User: How can a nanobody grip a surface that mixes charged and polar side chains with exposed backbone, all of which water already satisfies? The target is a polymerase nucleotidyl transferase domain-containing protein from an unclassified Limnothrix, possibly just one domain of it.

Target: MPPLPFDVDRLITLCQAHHVCKIGLFGSMARGEATDNSDIDLVVTFDRPTSLLACIALEQALAAALDRPVDLLTEGAISPYLRNDILSELKIIYDANQDSQKLDFVNHEKIQ

Starting nanobody: EVQLVESGGGLVQAGGSLRLSCVASGITIDDNYMAWYRQPPGNERDWVATIRVSTINYADSVKGRFTVSRDNAKNTLYLQMNSLEPEDTATYYCWDSGYQIWGQGTLVTVSS

Predicted structure:
């Protein structure tokens, strides 16, 4: 995956603080097509029940911390019409359950 | 439509055993983050156990007595409950992280 134009470690740290255990990147940044104004498009998995209000709060905190718009989805929130497209380009940048216990987010985009 | 359906609850004497089932439909549960919760009569819903891809965590009150397992071929999550105590009396719920959904619950009553 090409270098990302935002602080990946900060993204992961904030998400972990909000009980996120898996982070996937999609959209222009996952495809290597990001511009200066591109949004950060994420699919996240929480390790516990999480309210809509808490999801919105995390989305807003990420946008502020990373100084660009963030679109944060859970798997269940993905539109059925876009689901296959989003999942086919998804690049896992953090997974608490990785076997190596070492995150290698650069290598996760070799799905294509 | 995505659903979780719990079953296997019932009346059992203290020291007894039950196995609860949670059958998923509309999703494949392979490697999903899932959990069991329970709600004692008149109380809030308490965490019991979580299964992630390679890791299972238990609440201290059930460690050594309860075991979570998953049968991907049947799309079913199990909770094996041994050495049951009256304090285990509750409605037991299955939860899926990806869709943030609950089952309707199955009642377990442990008589002394």
């Amino acid at each position: 995956m090409p270098p990302l134009p935002f602080d990946v470690d900060r993204l992961i740290t904030l998400c972990q603080a909000h009980h996120v255990c898996k982070i996937g990147l999609f959209g222009s940044m996952a495809r290597g097509e990001a511009t200066d104004n591109s949004d950060i498009d994420l699919v996240v998995t929480f390790d516990r029940p999480t309210s809509l209000l808490a999801c919105i709060a995390l989305e807003q905190a990420l946008a502020a911390a990373l100084d660009r718009p963030v679109d944060l989805l859970t798997e269940g929130a993905i539109s059925p019409y876009l689901r296959n497209d989003i999942l086919s380009e998804l690049k896992i940048i953090y997974d608490a359950n990785q076997d190596s216990q070492k995150l290698d987010f650069v290598n996760h985009e070799k799905i294509q | 439509e995505v659903q979780l359906v719990e079953s296997g609850g019932g009346l059992v004497q203290a020291g007894g055993s039950l196995r609860l089932s949670c059958v998923a439909s509309g999703i494949t549960i392979d490697d999903n983050y899932m959990a069991w919760y329970r709600q004692p009569p008149g109380n809030e819903r308490d965490w019991v156990a979580t299964i992630r891809v390679s890791t299972i965590n238990y609440a201290d009150s059930v460690k050594g007595r309860f075991t979570v397992s998953r049968d991907n071929a049947k799309n079913t999550l199990y909770l094996q409950m041994n050495s049951l105590e009256p304090e285990d009396t509750a409605t037991y719920y299955c939860w899926d992280s990806g869709y943030q959904i609950w089952g309707q619950g199955t009642l377990v009553t442990v008589s002394s």

Model: It has to repay the displaced water with close packing and well-placed hydrogen bonds. Every structure and outcome here is a model's prediction, and no binding has been measured. Numbering runs sequentially along each chain, without an antibody scheme.

User: What happens in the first step, R52N in CDR2 with Y99Q in CDR3?

Model: The pair ranks worse and is dropped. Binder R52 only grazes target N97, while binder Y99 packs on target G76 and hydrogen-bonds to R83. The variant has no reliable pose, and the two edits cannot be separated.

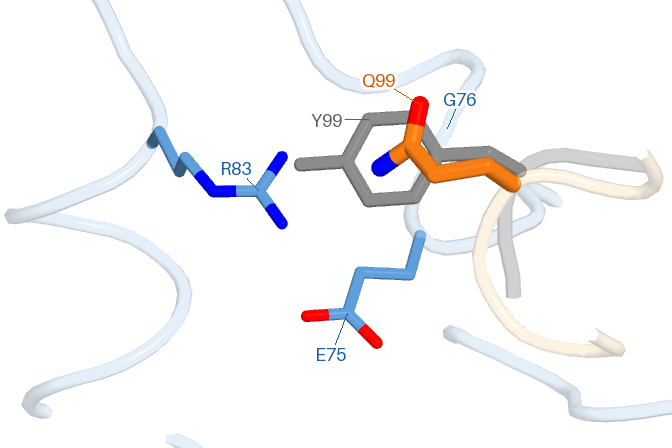
Y99Q near target E75, G76 and R83, with the old side chain gray, the new one orange and target residues blue. Only one of the repeated predictions is pictured each time, with dashes for its possible hydrogen bonds; a bond that most other predictions lack is treated as absent in the text.

User: And Y99E alone?

Model: It is predicted to weaken binding, so tyrosine stays. Glutamate could in principle pair with target R83, but no convincing pose emerges. Losing the ring against target G76 may be the cost.

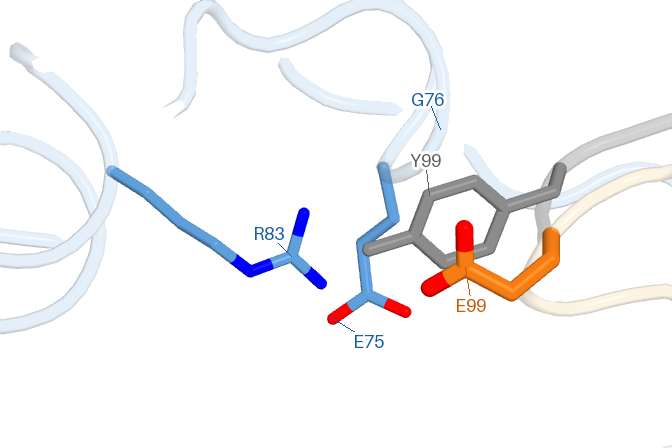
Y99E with target E75, G76 and R83.

User: What about S54G in CDR2?

Model: It ranks about the same and is not kept. Neither serine nor glycine makes lasting contact with the target.

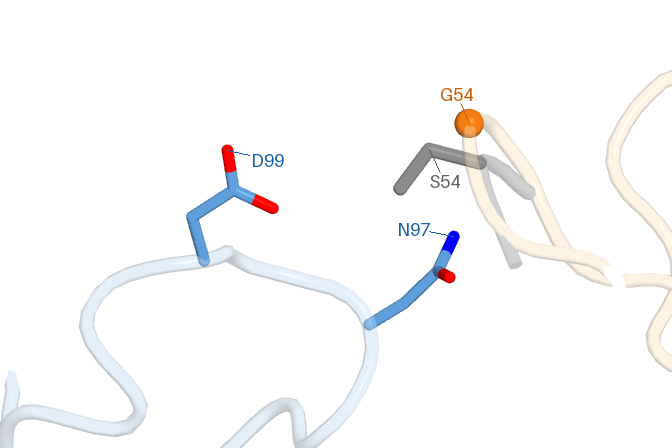
S54G with target N97 and D99.

User: What does S97V do in CDR3?

Model: It is expected to reduce affinity and is discarded. The serine hydrogen-bonds to the backbone of target F46. Valine has no hydroxyl to offer, which may explain why its pose is uncertain.

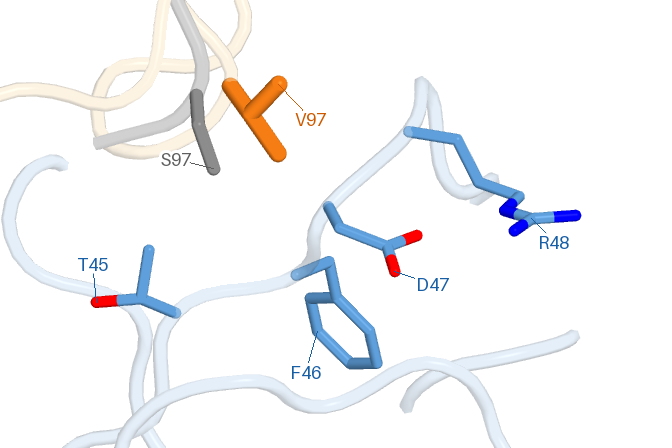
S97V overlaid on the earlier pose, with target T45, F46, D47 and R48.

User: And W95F with G98K, both in CDR3?

Model: Together they rank worse, leaving the starting design as the running best. Binder W95 packs on target D47, R48 and P49, and binder G98 makes a backbone-to-backbone hydrogen bond with target G76. No dependable pose remains, and either the smaller ring or the long lysine could be responsible.

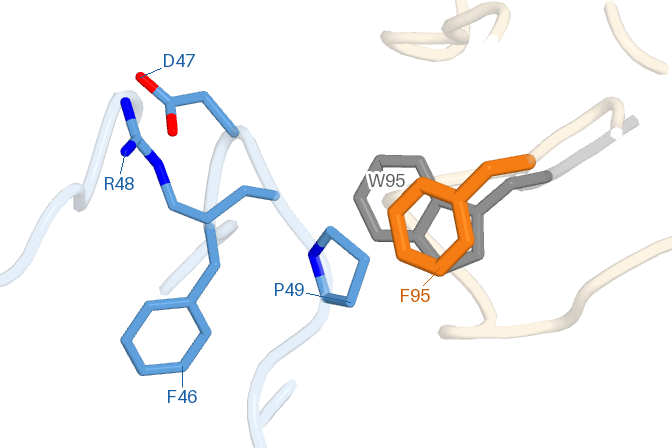
W95F with target F46, D47, R48 and P49.

User: How do D31N and Y33L fare in CDR1?

Model: They are expected to enhance affinity greatly, and both enter the running best. Binder position 31 has no steady contact before or after. Binder Y33 packs on target C21 and T45 and hydrogen-bonds to D95 and N97, whereas leucine packs on target T45 and D47. A compact nonpolar group may fit better despite the lost hydrogen bonds, but neither edit is tested alone.

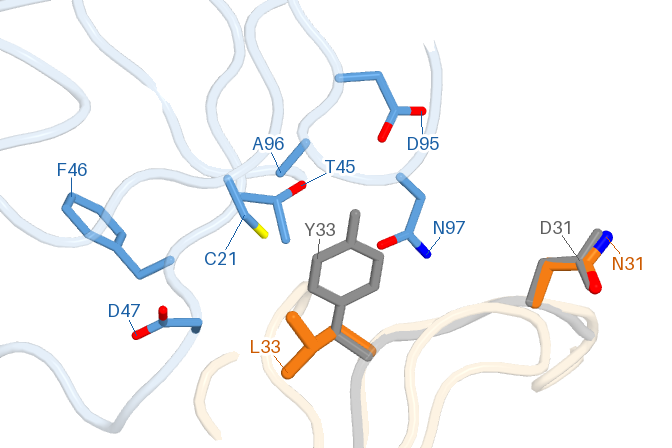
Y33L and D31N, with target C21, T45, F46, D47, D95, A96 and N97.

User: What does Y99E do on this background?

Model: It ranks far worse and is dropped. The tyrosine now packs on target E75 and G76 and still bonds to R83, while glutamate again yields no trustworthy pose. Besides removing the ring, it may put a negative charge too near target E75.

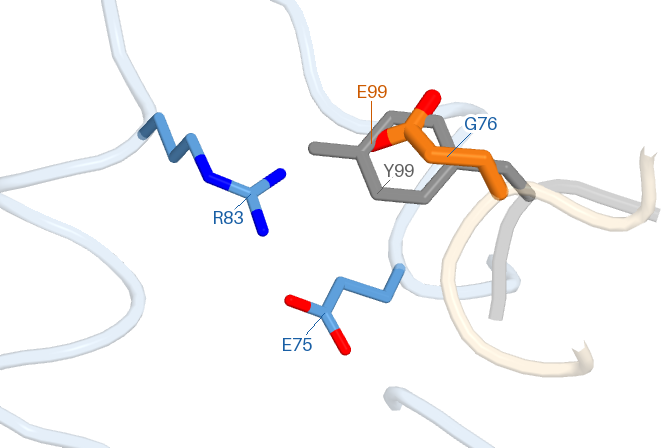
Y99E overlaid on the earlier pose, with target E75, G76 and R83.

User: And G98A?

Model: This edit is predicted to strengthen binding and is carried forward. Glycine bonds backbone to backbone with target E75 and G76. Alanine keeps the G76 bond and trades the other for a backbone hydrogen bond to target T74. Its methyl group may steady the loop while adding little bulk.

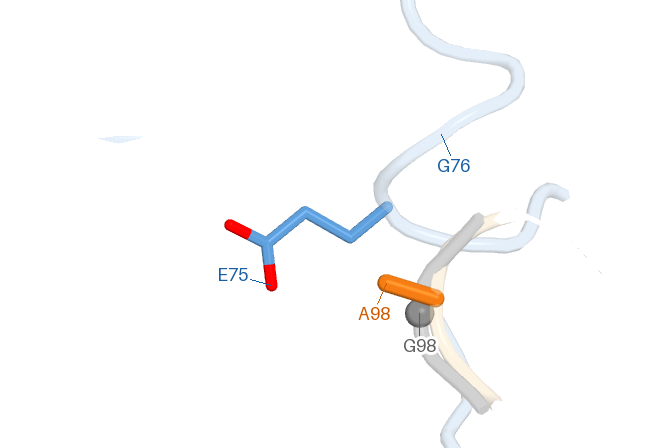
G98A with target E75 and G76.

User: What about S97A?

Model: It ranks worse, so serine stays. The hydrogen bond to the backbone of target F46 disappears, and alanine just brushes target T45 and F46. Since a small replacement also loses ground, the hydroxyl itself probably matters.

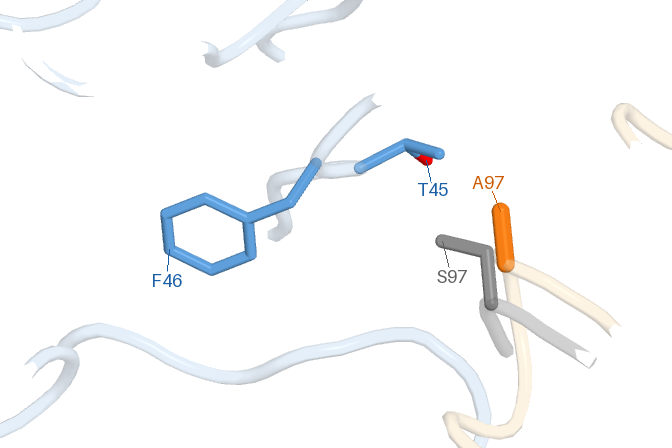
S97A with target T45 and F46.

User: And S54A with Y99L?

Model: Predicted binding weakens sharply, and neither is kept. Binder position 54 goes from no steady contact to grazing target Q101 and D104. Binder Y99 packs on target G76, and leucine packs on both E75 and G76, but the pose shifts. These contacts do not explain the drop or assign it to one edit.

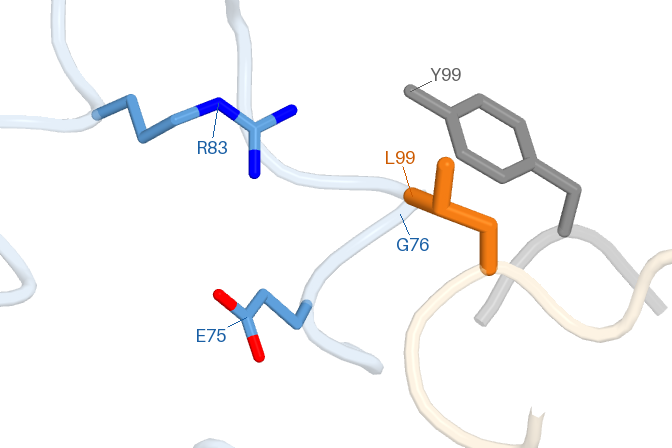
Y99L with target E75, G76 and R83.

User: What does R52N do by itself?

Model: It ranks better and joins the running best. Arginine only skims target C21, A96 and N97, whereas asparagine packs on N97. The pose shifts, and binder T55 gains a hydrogen bond to target N97, so the shorter side chain may let CDR2 settle closer. This casts suspicion on Y99Q in the first step, although the background differs.

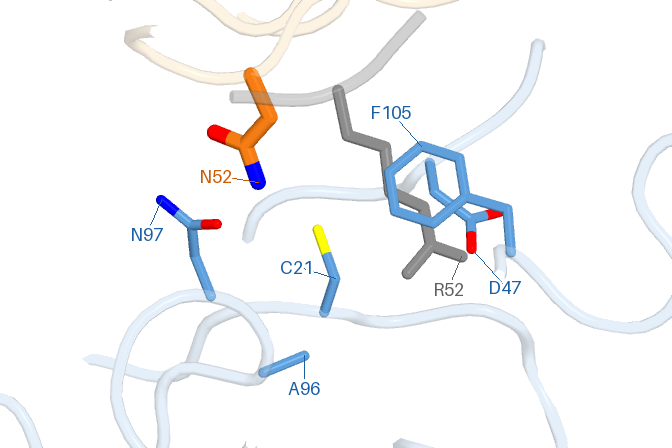
R52N with target C21, D47, A96, N97 and F105.

User: And W95V?

Model: A large loss of affinity is expected, so tryptophan stays. No credible pose is found, probably because valine is too small to replace the broad ring lying across target D47, R48 and P49.

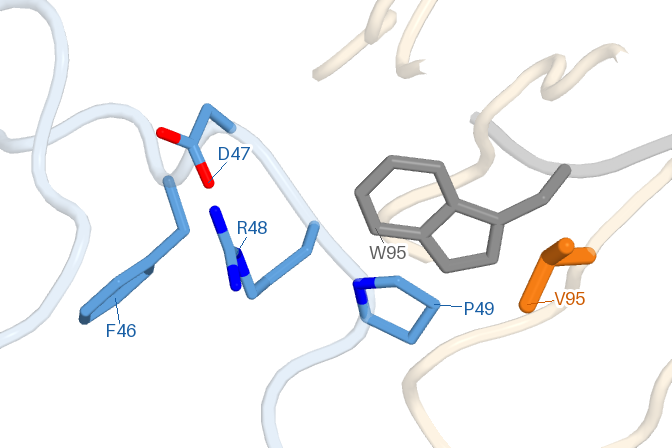
W95V with target F46, D47, R48 and P49.

User: What about L33M in CDR1 with A59L in CDR2?

Model: The pair ranks far worse and is discarded. Binder L33 packs on target T45 and D47, binder A59 has no steady contact, and the variant's pose is unresolved. Flexible methionine may fit less well, but an indirect effect of A59L is also possible.

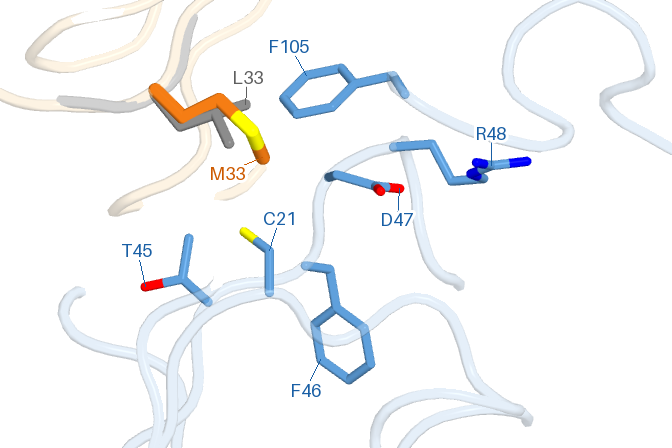
L33M overlaid on the earlier pose, with target C21, T45, F46, D47, R48 and F105.

User: And V53Y in CDR2?

Model: Predicted affinity is about unchanged, and valine stays. It grazes target N97, and tyrosine extends that light touch to target D99 and S100 without packing firmly.

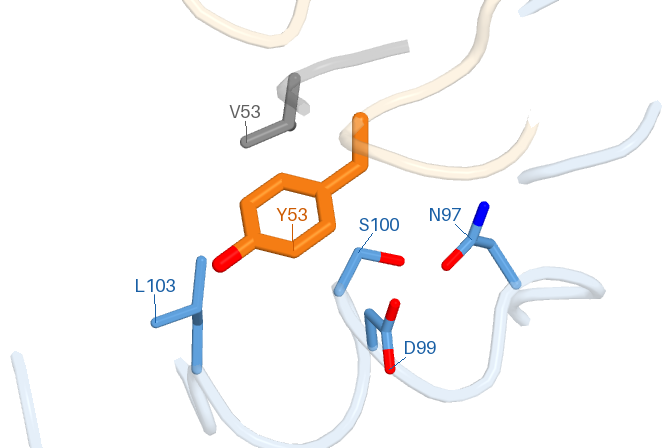
V53Y with target N97, D99, S100 and L103.

User: How do N57Y in CDR2 and S97W fare?

Model: They are predicted to weaken binding greatly and are dropped. Binder N57 packs on target F105, and binder S97 bonds to the backbone of target F46. With both enlarged, no reliable pose remains. Losing the serine hydroxyl fits the earlier steps, but N57Y may contribute too.

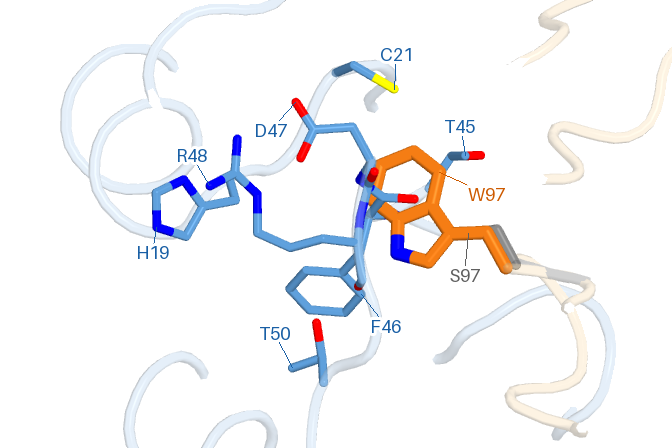
S97W overlaid on the earlier pose, with target H19, C21, T45, F46, D47, R48 and T50.

User: And T55S in CDR2?

Model: It ranks far worse, so threonine stays. Serine retains a hydroxyl, yet the hydrogen bond to target N97 fades to a glancing contact. Binder N57 gains packing on target H108, but binder L33 loses target T45 and binder S97 loses its bond to target F46. Threonine's methyl group may orient the hydroxyl and so help hold the wider interface in place.

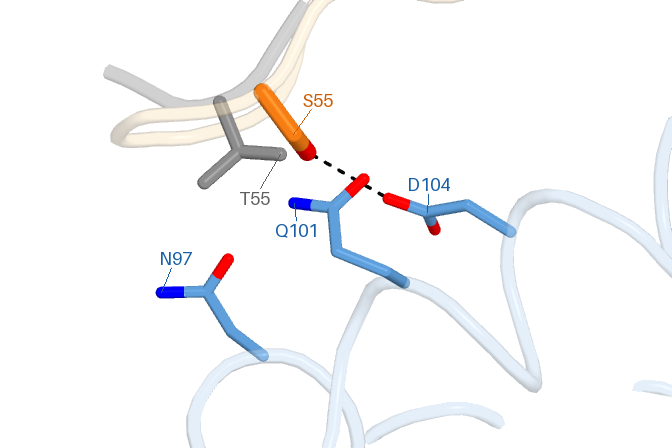
T55S with target N97, Q101 and D104.

User: Which design is best overall?

Model: The one carrying D31N, Y33L, R52N and G98A. It ranks far better than the start, and its interface is predicted with confidence.

Final nanobody: EVQLVESGGGLVQAGGSLRLSCVASGITIDNNLMAWYRQPPGNERDWVATINVSTINYADSVKGRFTVSRDNAKNTLYLQMNSLEPEDTATYYCWDSAYQIWGQGTLVTVSS

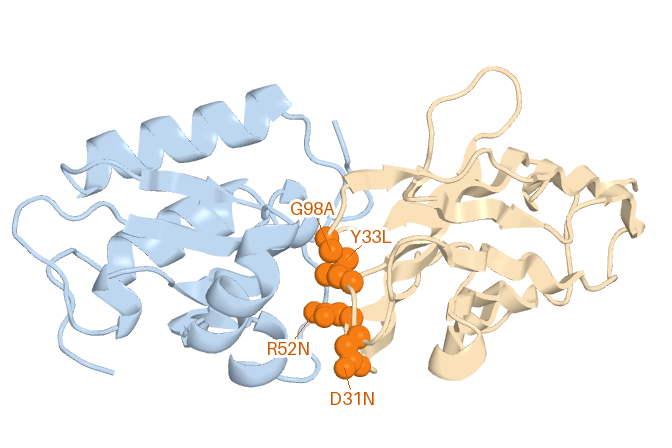
The whole final complex, with the target pale blue, the binder pale orange and side chains that differ from the start as orange spheres.

User: So what does this target want from a binder?

Model: In CDR3, the predictions favor a broad aromatic, W95, across target D47, R48 and P49, and a small hydroxyl, S97, for the backbone of target F46. They favor a compact A98 against target E75 and G76, and Y99 packing on target G76 and bonding to R83.

Elsewhere they favor binder L33, introduced alongside N31, on target T45 and D47, and the short polar binder residues N52 and T55 at target N97. Supporting contacts, not tested individually, come from binder Y37 and W102 on target P49, binder Q100 at the backbone of target T50, binder T50 and N57 on target F105, and binder W47 on target H108.

Binder V53Y and S54G offer no predicted gain. The predictions argue against shrinking binder W95 to valine, removing the hydroxyl of binder S97, making binder position 99 acidic, or trimming binder T55 to serine.